The Aspartate at the Center: Questions About a Nanobody on Prp

One aspartate on a strand of the target draws three side chains of the starting binder: a tyrosine, a lysine and an arginine. Around it lie two exposed tyrosines, a pair of lysines and an arginine. What should a binder place against such a surface? The target is the ribosomal processing cysteine protease Prp from Pectinatus, and the binder is a nanobody. Every structure and every binding outcome here is computed from modeled complexes, not measured.

Target sequence: MIKITVIRNSAEKVMGLLIKGHSGTGAYGSDIVCAAVSALAQSVILSLTEHVKSKTDFDIRPGYLYLTLQDQPTEITEAVFSVALLGFREIKRNNPKNVTISNSRG
Starting nanobody: DVQLVESGGGVVQPGGSLRLSCVASGYTISNSAVGWYRQAPGKEREKVAHIGFDGEITYADSAKGRFTISRDESKNTVYLQMNSLRPEDTAAYYCRALTIELERLYWGQGTLVTVSS

Structure prediction before any mutation:
């Protein structure tokens, strides 16, 4: 089970992502889902840090990945996150027993 | 309820030192990524220092060499030691925690630091 938590501020803009439960110990098909989720999340991190130059705190460890914006969201950071969020929804649609997506406040 | 409470702010002369504390209640700080942020009047809030879940530390360029972030799990507290303070460091200082357990981002209420002669 991969749990994706989208952290939003009071204006419903994305402040960050927390992804739990991805590991290399699952079945082959489960590993593919973990790889897809991880690739989307890491692409957001790279886009924010290397292209947008948005100040971002992040870490990638066995069992979790997080990233949080240091500053308030912008239209540009929202666009970057939207790519990953749409991708997560598609992965969940095709793997409903393996992926959950929820929102939290931040 | 989860609460972050900052303390240790005050008025100090340039070149002085202060140690800020961020005490967590309602959860264990060891399961948090914690940052110190500051906001001067009329300016945007900015990161000063950050300590991740595994203890990895980063600093803003303005803080490197002068400020030290640390975590004391026995006291459920994160500190910011601020040395060689300058008038430009005058701001409200806030701690922010991302908790894995609660899956939320929390802010403290802030503590004021004033550096003036």
């Amino acid at each position: 089970m991969i749990k994706i938590t989208v952290i939003r501020n009071s204006a419903e803009k994305v402040m960050g992502l927390l992804i739990k439960g991805h590991s290399g110990t699952g079945a082959y098909g489960s590993d593919i889902v973990c790889a897809a989720v991880s690739a989307l999340a890491q692409s957001v991190i790279l886009s924010l840090t290397e292209h947008v130059k948005s100040k971002t705190d992040f870490d990638i460890r066995p069992g979790y990945l997080y990233l949080t914006l240091q500053d308030q969201p912008t239209e540009i950071t929202e666009a970057v996150f939207s790519v990953a969020l749409l991708g997560f929804r598609e992965i969940k649609r095709n793997n409903p027993k393996n992926v959950t997506i929820s929102n939290s406040r931040g | 309820d989860v609460q972050l409470v900052e303390s240790g702010g005050g008025v100090v002369q340039p070149g002085g030192s202060l140690r800020l504390s961020c005490v967590a209640s309602g959860y264990t700080i060891s399961n948090s990524a914690v940052g110190w942020y500051r906001q001067a009047p009329g300016k945007e809030r900015e990161k000063v220092a950050h300590i991740g879940f595994d203890g990895e530390i980063t600093y803003a360029d303005s803080a490197k060499g002068r400020f030290t972030i640390s975590r004391d799990e026995s006291k459920n507290t994160v500190y910011l030691q601020m040395n060689s303070l300058r008038p430009e460091d005058t701001a409200a200082y806030y701690c922010r925690a991302l908790t894995i357990e609660l899956e939320r981002l929390y802010w403290g209420q802030g503590t004021l630091v004033t550096v003036s002669s």

Numbering runs sequentially along each chain. The aspartate is target Asp57; the tyrosines are Tyr64 and Tyr66. At the start, binder Tyr37, Lys47 and Arg96 reach Asp57, while Glu103 pairs with target Lys3 and Lys20. Each trial changes the incumbent, the best design so far.

1. Problem: Position 53 lies in CDR2. What happens with the replacement F53M, a flexible chain for an aromatic ring? Solution: It is expected to be a stronger binder, and becomes the incumbent. Phe53 packs against target Tyr64 and Tyr66, whereas Met53 keeps only Tyr64. The contacts shrink, so they do not explain the gain.

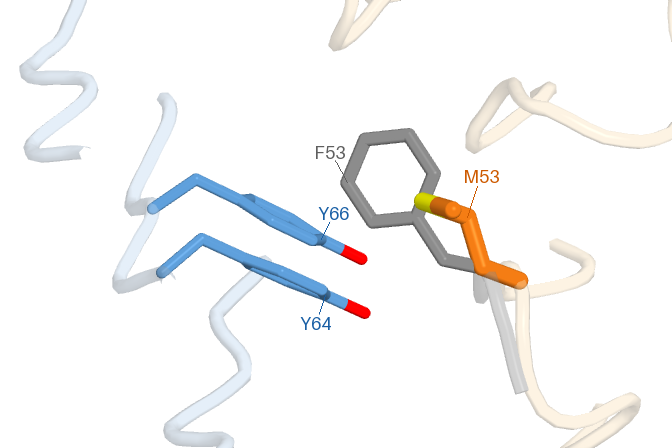
F53M in close-up, with the old side chain gray, the new one orange, and target residues Tyr64 and Tyr66 blue. In every panel, a dashed line is a polar contact in that particular model; some don't hold up in repeat predictions, and the text doesn't count them.

2. Problem: Now take three replacements together: M53L in CDR2, with R96D and I100V in CDR3. Can the interface absorb them? Solution: The trio ranks far lower, and the incumbent stays. Arg96 had a salt bridge with target Asp57 and hydrogen bonds to Thr68 and the backbone of Leu69; Ile100 packed on Leu18 and Lys20. The model offers no reliable new pose. Asp96 would probably repel Asp57, but the blame cannot be divided.

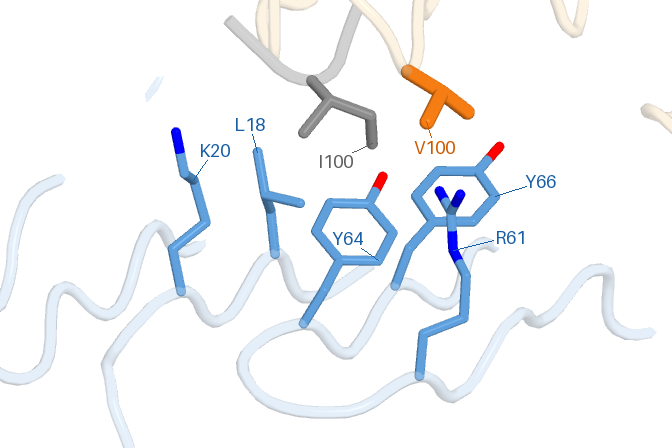
I100V in close-up, with target residues Leu18, Lys20, Arg61, Tyr64 and Tyr66.

3. Problem: Asn31 sits in CDR1. Does N31T, one small polar residue for another, matter? Solution: It is expected to reduce affinity, so Asn31 stays. Neither residue holds a steady contact with the target, and Met53 even gains packing on target Tyr66. Nothing in the contacts accounts for the loss.

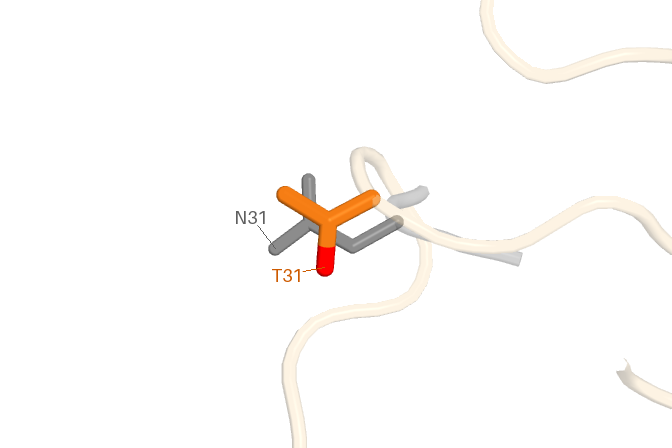
N31T in close-up, with no target residue near enough to be drawn.

4. Problem: What if H50I in CDR2 is combined with I100W and L105Q in CDR3? Solution: The combination underperforms by a wide margin in silico and is dropped. In the incumbent, His50 packs on target Asp57, Ile100 on Leu18 and Lys20, and Leu105 on Ile7 and Gly106. No dependable pose replaces these. Polar Gln105 probably suits the greasy contact with Ile7 less well, though any of the three could be responsible.

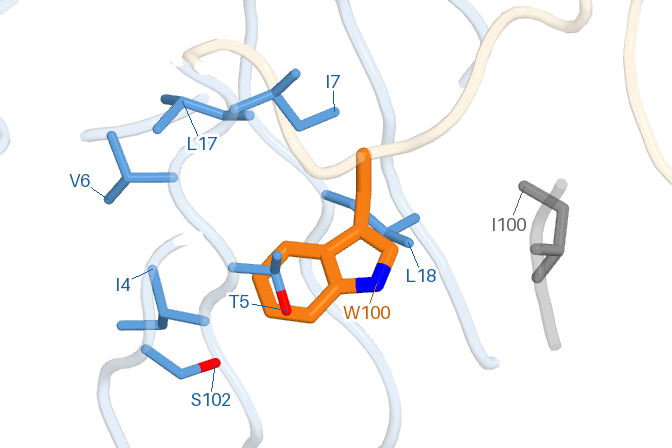
I100W laid onto the earlier design's pose, with target residues Ile4, Thr5, Val6, Ile7, Leu17, Leu18 and Ser102.

5. Problem: Arg96 is in CDR3. Would R96N, which stays polar but gives up the charge, be enough? Solution: It is computed to be unfavorable, and Arg96 remains. The arginine's salt bridge with target Asp57 and its hydrogen bonds to Thr68 and the backbone of Leu69 all go, and Asn96 finds no steady partner. The likely reason is that a short, neutral side chain cannot replace a long, positive one beside an aspartate.

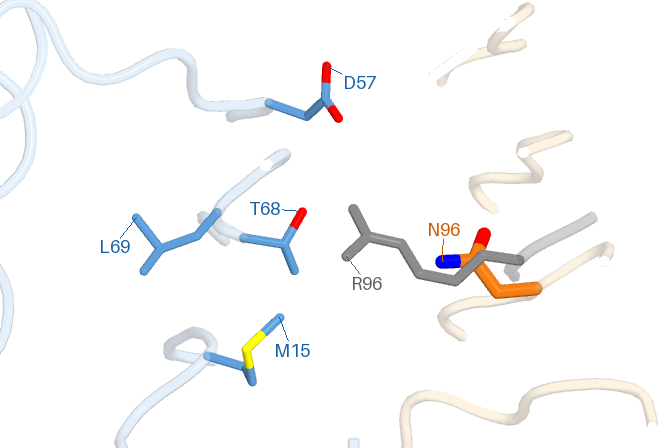
R96N in close-up, with target residues Met15, Asp57, Thr68 and Leu69.

6. Problem: Consider D54S in CDR2 with L98Y and E101D in CDR3. Which way does the set go? Solution: It is expected to be a far weaker binder, and the incumbent holds. Asp54 had a salt bridge with target Arg61, despite lying near the like-charged Asp59; Leu98 packed on Tyr66; Glu101 made only a glancing contact with Lys20. Ser54 loses the charge that pairs with Arg61, which may contribute, but the new pose is too uncertain to apportion the damage.

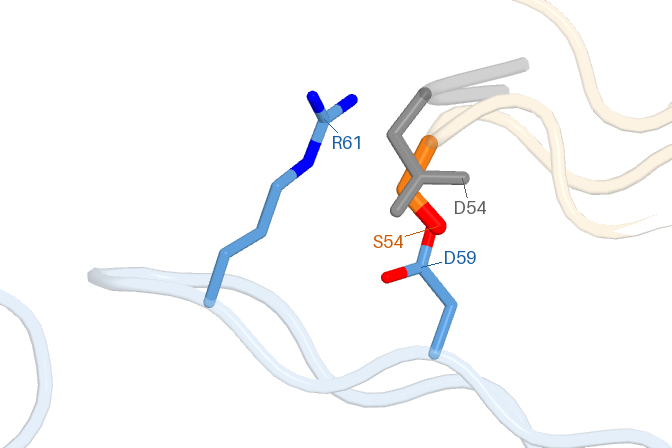
D54S in close-up, with target residues Asp59 and Arg61.

7. Problem: Binder Arg104, in CDR3, lies near the target's own Arg105. Does R104Q, which removes one of two like charges, help? Solution: It ranks lower, so Arg104 stays. Both side chains touch target Ser104 and Arg105 only lightly, and Met53 gains packing on Tyr66. The contacts leave the drop unexplained.

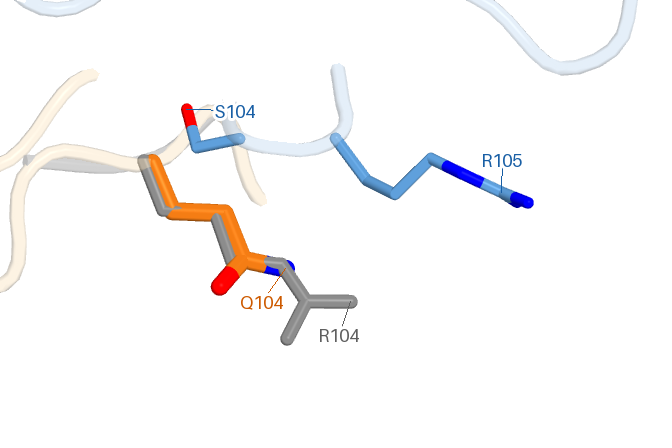
R104Q in close-up, with target residues Ser104 and Arg105.

8. Problem: Next come H50Y and M53A in CDR2 with T99Y in CDR3. What does the group do? Solution: It outperforms the incumbent in silico, and all three replacements are carried forward. Tyr50 keeps His50's packing on target Asp57 and adds a hydrogen bond to Tyr66. Ala53 gives up Met53's packing on Tyr64, but its backbone hydrogen-bonds to Tyr66. Tyr99 loses a faint touch on Leu18. The new polar contacts at Tyr66 plausibly help, though the credit belongs to the group.

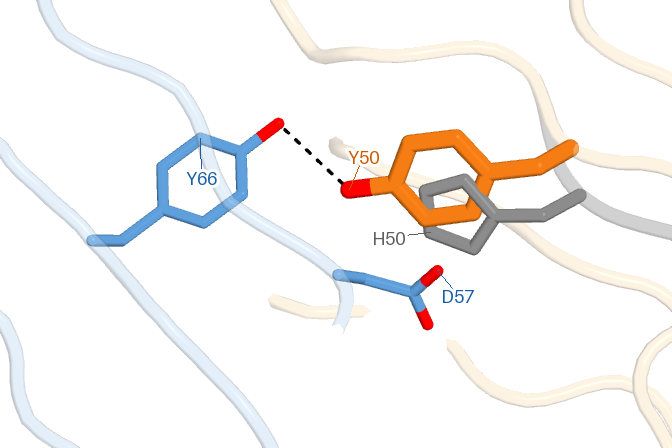
H50Y in close-up, with target residues Asp57 and Tyr66.

9. Problem: Glu103 belongs to CDR3. Can E103T, smaller and neutral, stand in for it? Solution: It is expected to reduce affinity greatly, and Glu103 is kept. Glu103 forms salt bridges with target Lys3 and Lys20, a hydrogen bond to Thr5, and a backbone hydrogen bond to Ser104. No trustworthy pose emerges for Thr103. Losing the negative charge between two lysines is the likeliest reason.

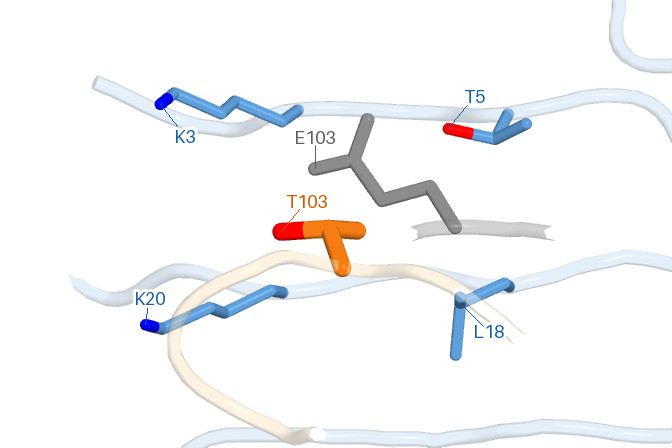
E103T in close-up, with target residues Lys3, Thr5, Leu18 and Lys20.

10. Problem: Return to Arg96 with R96L. Can a greasy side chain do what a neutral polar one did not? Solution: It is computed to be strongly unfavorable, and Arg96 stays again. The salt bridge with target Asp57 and the hydrogen bonds to Thr68 and the backbone of Leu69 have no confident successor. Leucine can offer none of these polar interactions, which probably explains the fall.

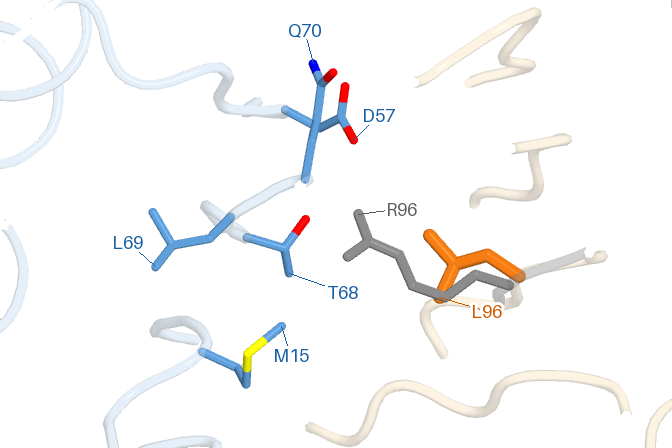
R96L laid onto the earlier design's pose, with target residues Met15, Asp57, Thr68, Leu69 and Gln70.

11. Problem: D54S in CDR2 now joins L98N and I100E in CDR3. What follows from three changes in polarity or charge? Solution: The set ranks far lower and is rejected. Asp54 sat near the like-charged target Asp59, Leu98 packed on Tyr66, and Ile100 packed on Leu18, Lys20, Tyr64 and Tyr66. Polar Asn98 and charged Glu100 are probably poorer packing partners, but the pose is unresolved and the causes stay tangled.

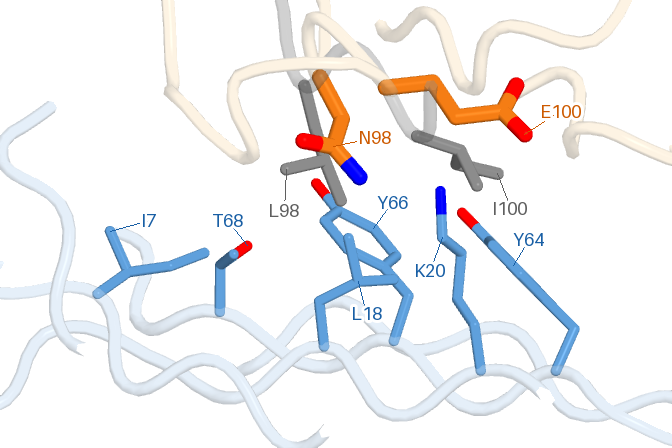
I100E and L98N in close-up, with target residues Ile7, Leu18, Lys20, Tyr64, Tyr66 and Thr68.

12. Problem: Gly52 in CDR2 has no side chain. What does G52F, a large ring, bring? Solution: It is expected to enhance affinity, and Phe52 joins the incumbent. Gly52 only grazed target Tyr66; Phe52 packs on Asp59. Elsewhere, Arg45 gains hydrogen bonds to the backbone of Gln70 and, through its own backbone, to Asp71. Ala53's backbone bond to Tyr66 and Lys47's packing on Gln70 are lost. The added surface probably pays for them.

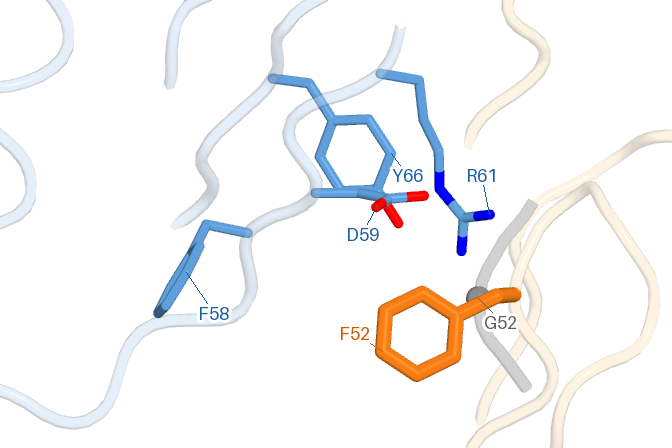
G52F in close-up, with target residues Phe58, Asp59, Arg61 and Tyr66.

13. Problem: Try Y50E and A53G in CDR2 with I100D in CDR3. Will two new acids be tolerated? Solution: The trio is expected to be a far weaker binder, and the incumbent stands. Tyr50 packed on target Asp57 and hydrogen-bonded to Tyr66; Ala53 lightly touched Tyr64; Ile100 packed on Lys20, Tyr64 and Tyr66. The modeled pose is not reliable. Glu50 would probably repel Asp57, yet no single replacement can be blamed.

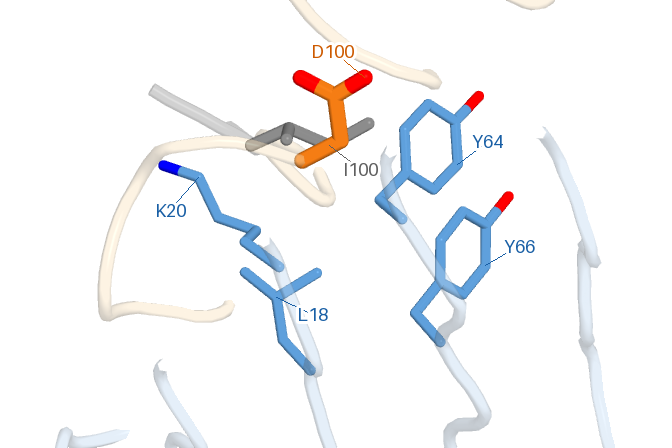
I100D laid onto the earlier design's pose, with target residues Leu18, Lys20, Tyr64 and Tyr66.

14. Problem: What of T28G in CDR1 with I100E and L105M in CDR3? Solution: This set underperforms heavily in silico and is discarded. Thr28 had no steady target contact, while Ile100 packed on target Lys20, Tyr64 and Tyr66, and Leu105 on Ile7 and Gly106. With no firm pose to read, the charge of Glu100 beside the two tyrosines is a reasonable suspect, not a proven one.

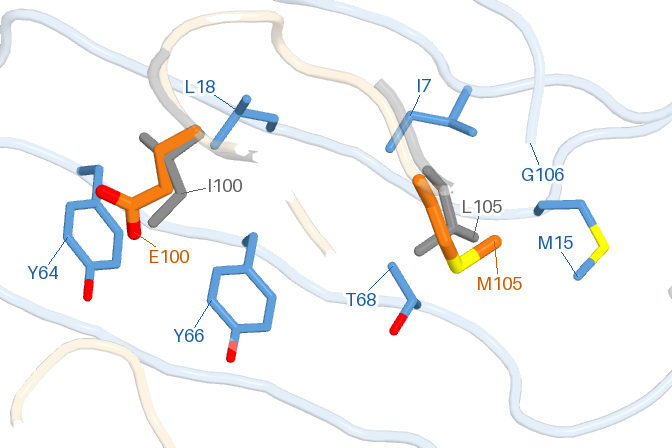
I100E and L105M laid onto the earlier design's pose, with target residues Ile7, Met15, Leu18, Tyr64, Tyr66, Thr68 and Gly106.

15. Problem: F52L and E56D in CDR2 meet L105Y in CDR3. Are these milder swaps safer? Solution: Together they are computed to be strongly unfavorable, so none is kept. Phe52 packed on target Asp59, Glu56 had a salt bridge with Arg61, and Leu105 packed on Ile7 and Gly106. The new arrangement is unclear. Tyr105 may be too bulky for its place, but the trial cannot separate the three.

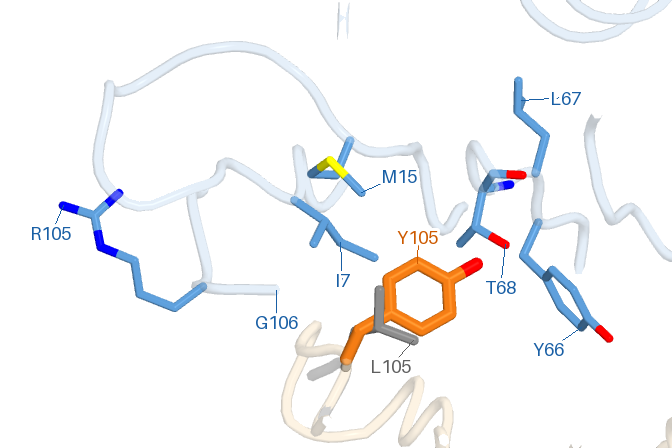
L105Y laid onto the earlier design's pose, with target residues Ile7, Met15, Tyr66, Leu67, Thr68, Arg105 and Gly106.

16. Problem: Ala33 is a small residue in CDR1. Does A33I, with more greasy surface, improve the fit? Solution: It ranks far lower, and Ala33 stays. Both residues pack on target Tyr66, but with Ile33 in place, Ile100 loses its own packing there. The larger side chain probably crowds its neighbor.

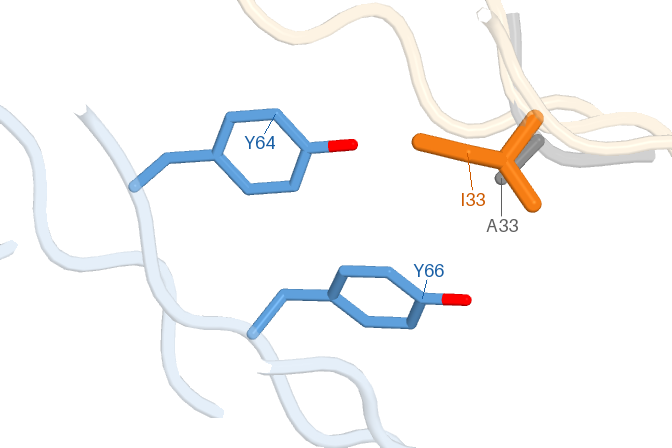
A33I in close-up, with target residues Tyr64 and Tyr66.

17. Problem: Leu98 is in CDR3. Does L98F, a bigger and aromatic side chain, gain by reaching further? Solution: It is expected to reduce affinity greatly, and Leu98 is retained. Leu98 packs on target Tyr66 alone; Phe98 also packs on Ile7, Leu18 and Thr68, and Glu103 gains a hydrogen bond to Thr5. Yet Arg45 loses its contacts with Gln70 and Asp71. The bulk probably costs more elsewhere than it earns locally.

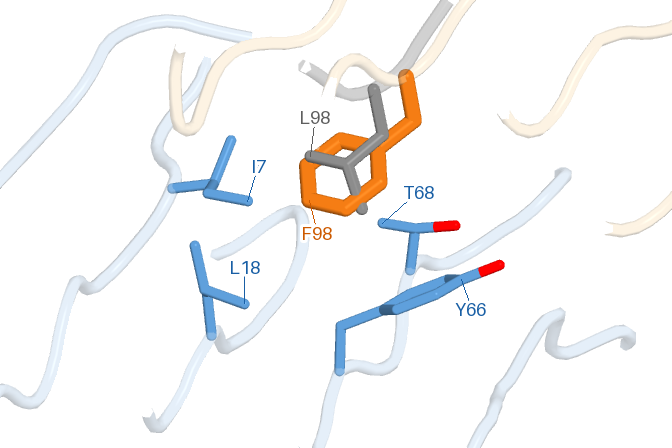
L98F in close-up, with target residues Ile7, Leu18, Tyr66 and Thr68.

The overall best is therefore the design from trial 12, which differs from the start by H50Y, G52F and F53A. It is predicted to bind far better than the starting nanobody, through a confidently modeled interface.

Final nanobody: DVQLVESGGGVVQPGGSLRLSCVASGYTISNSAVGWYRQAPGKEREKVAYIFADGEITYADSAKGRFTISRDESKNTVYLQMNSLRPEDTAAYYCRALYIELERLYWGQGTLVTVSS

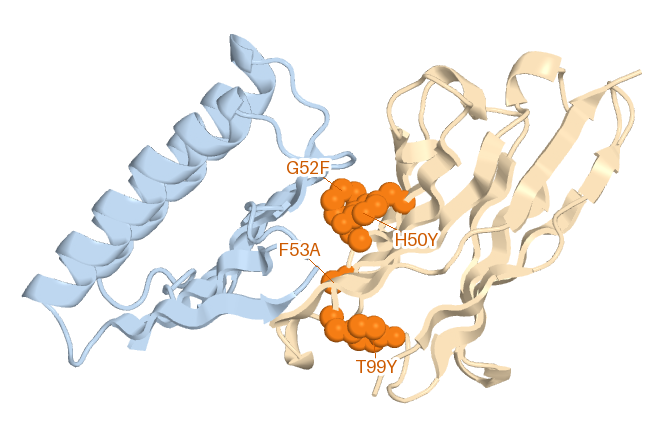
The whole final complex, with the target pale blue, the binder pale orange, and the side chains that differ from the start shown as orange spheres.

What does this target want from a binder? The predictions favor charges that answer its own. Position 96 calls for arginine facing target Asp57: asparagine ranks lower and leucine far lower, each tested alone. Position 103 calls for glutamate between Lys3 and Lys20, since threonine alone is strongly unfavorable.

Around Tyr66, they favor a close fit over sheer size. Alanine at 33 and leucine at 98 each outrank a larger replacement tested alone. Isoleucine at 100 and leucine at 105 look best left greasy and unchanged, but their replacements were tried only in groups, so that advice is tentative.

In CDR2, phenylalanine at 52 helps by itself. Tyrosine at 50 and alanine at 53 arrive in a favorable group, so their separate worth is unknown. Asp54 and Glu56 both pair with Arg61 in the final model and seem worth keeping, though they too were changed only in company. Asn31 and Arg104 are also better left alone, for reasons the contacts do not show.

Above all, the predictions advise against giving up the charges at 96 and 103, and against adding bulk at 33 or 98. Placing an acid near Asp57 is also a poor bet, though it was tried only alongside other changes.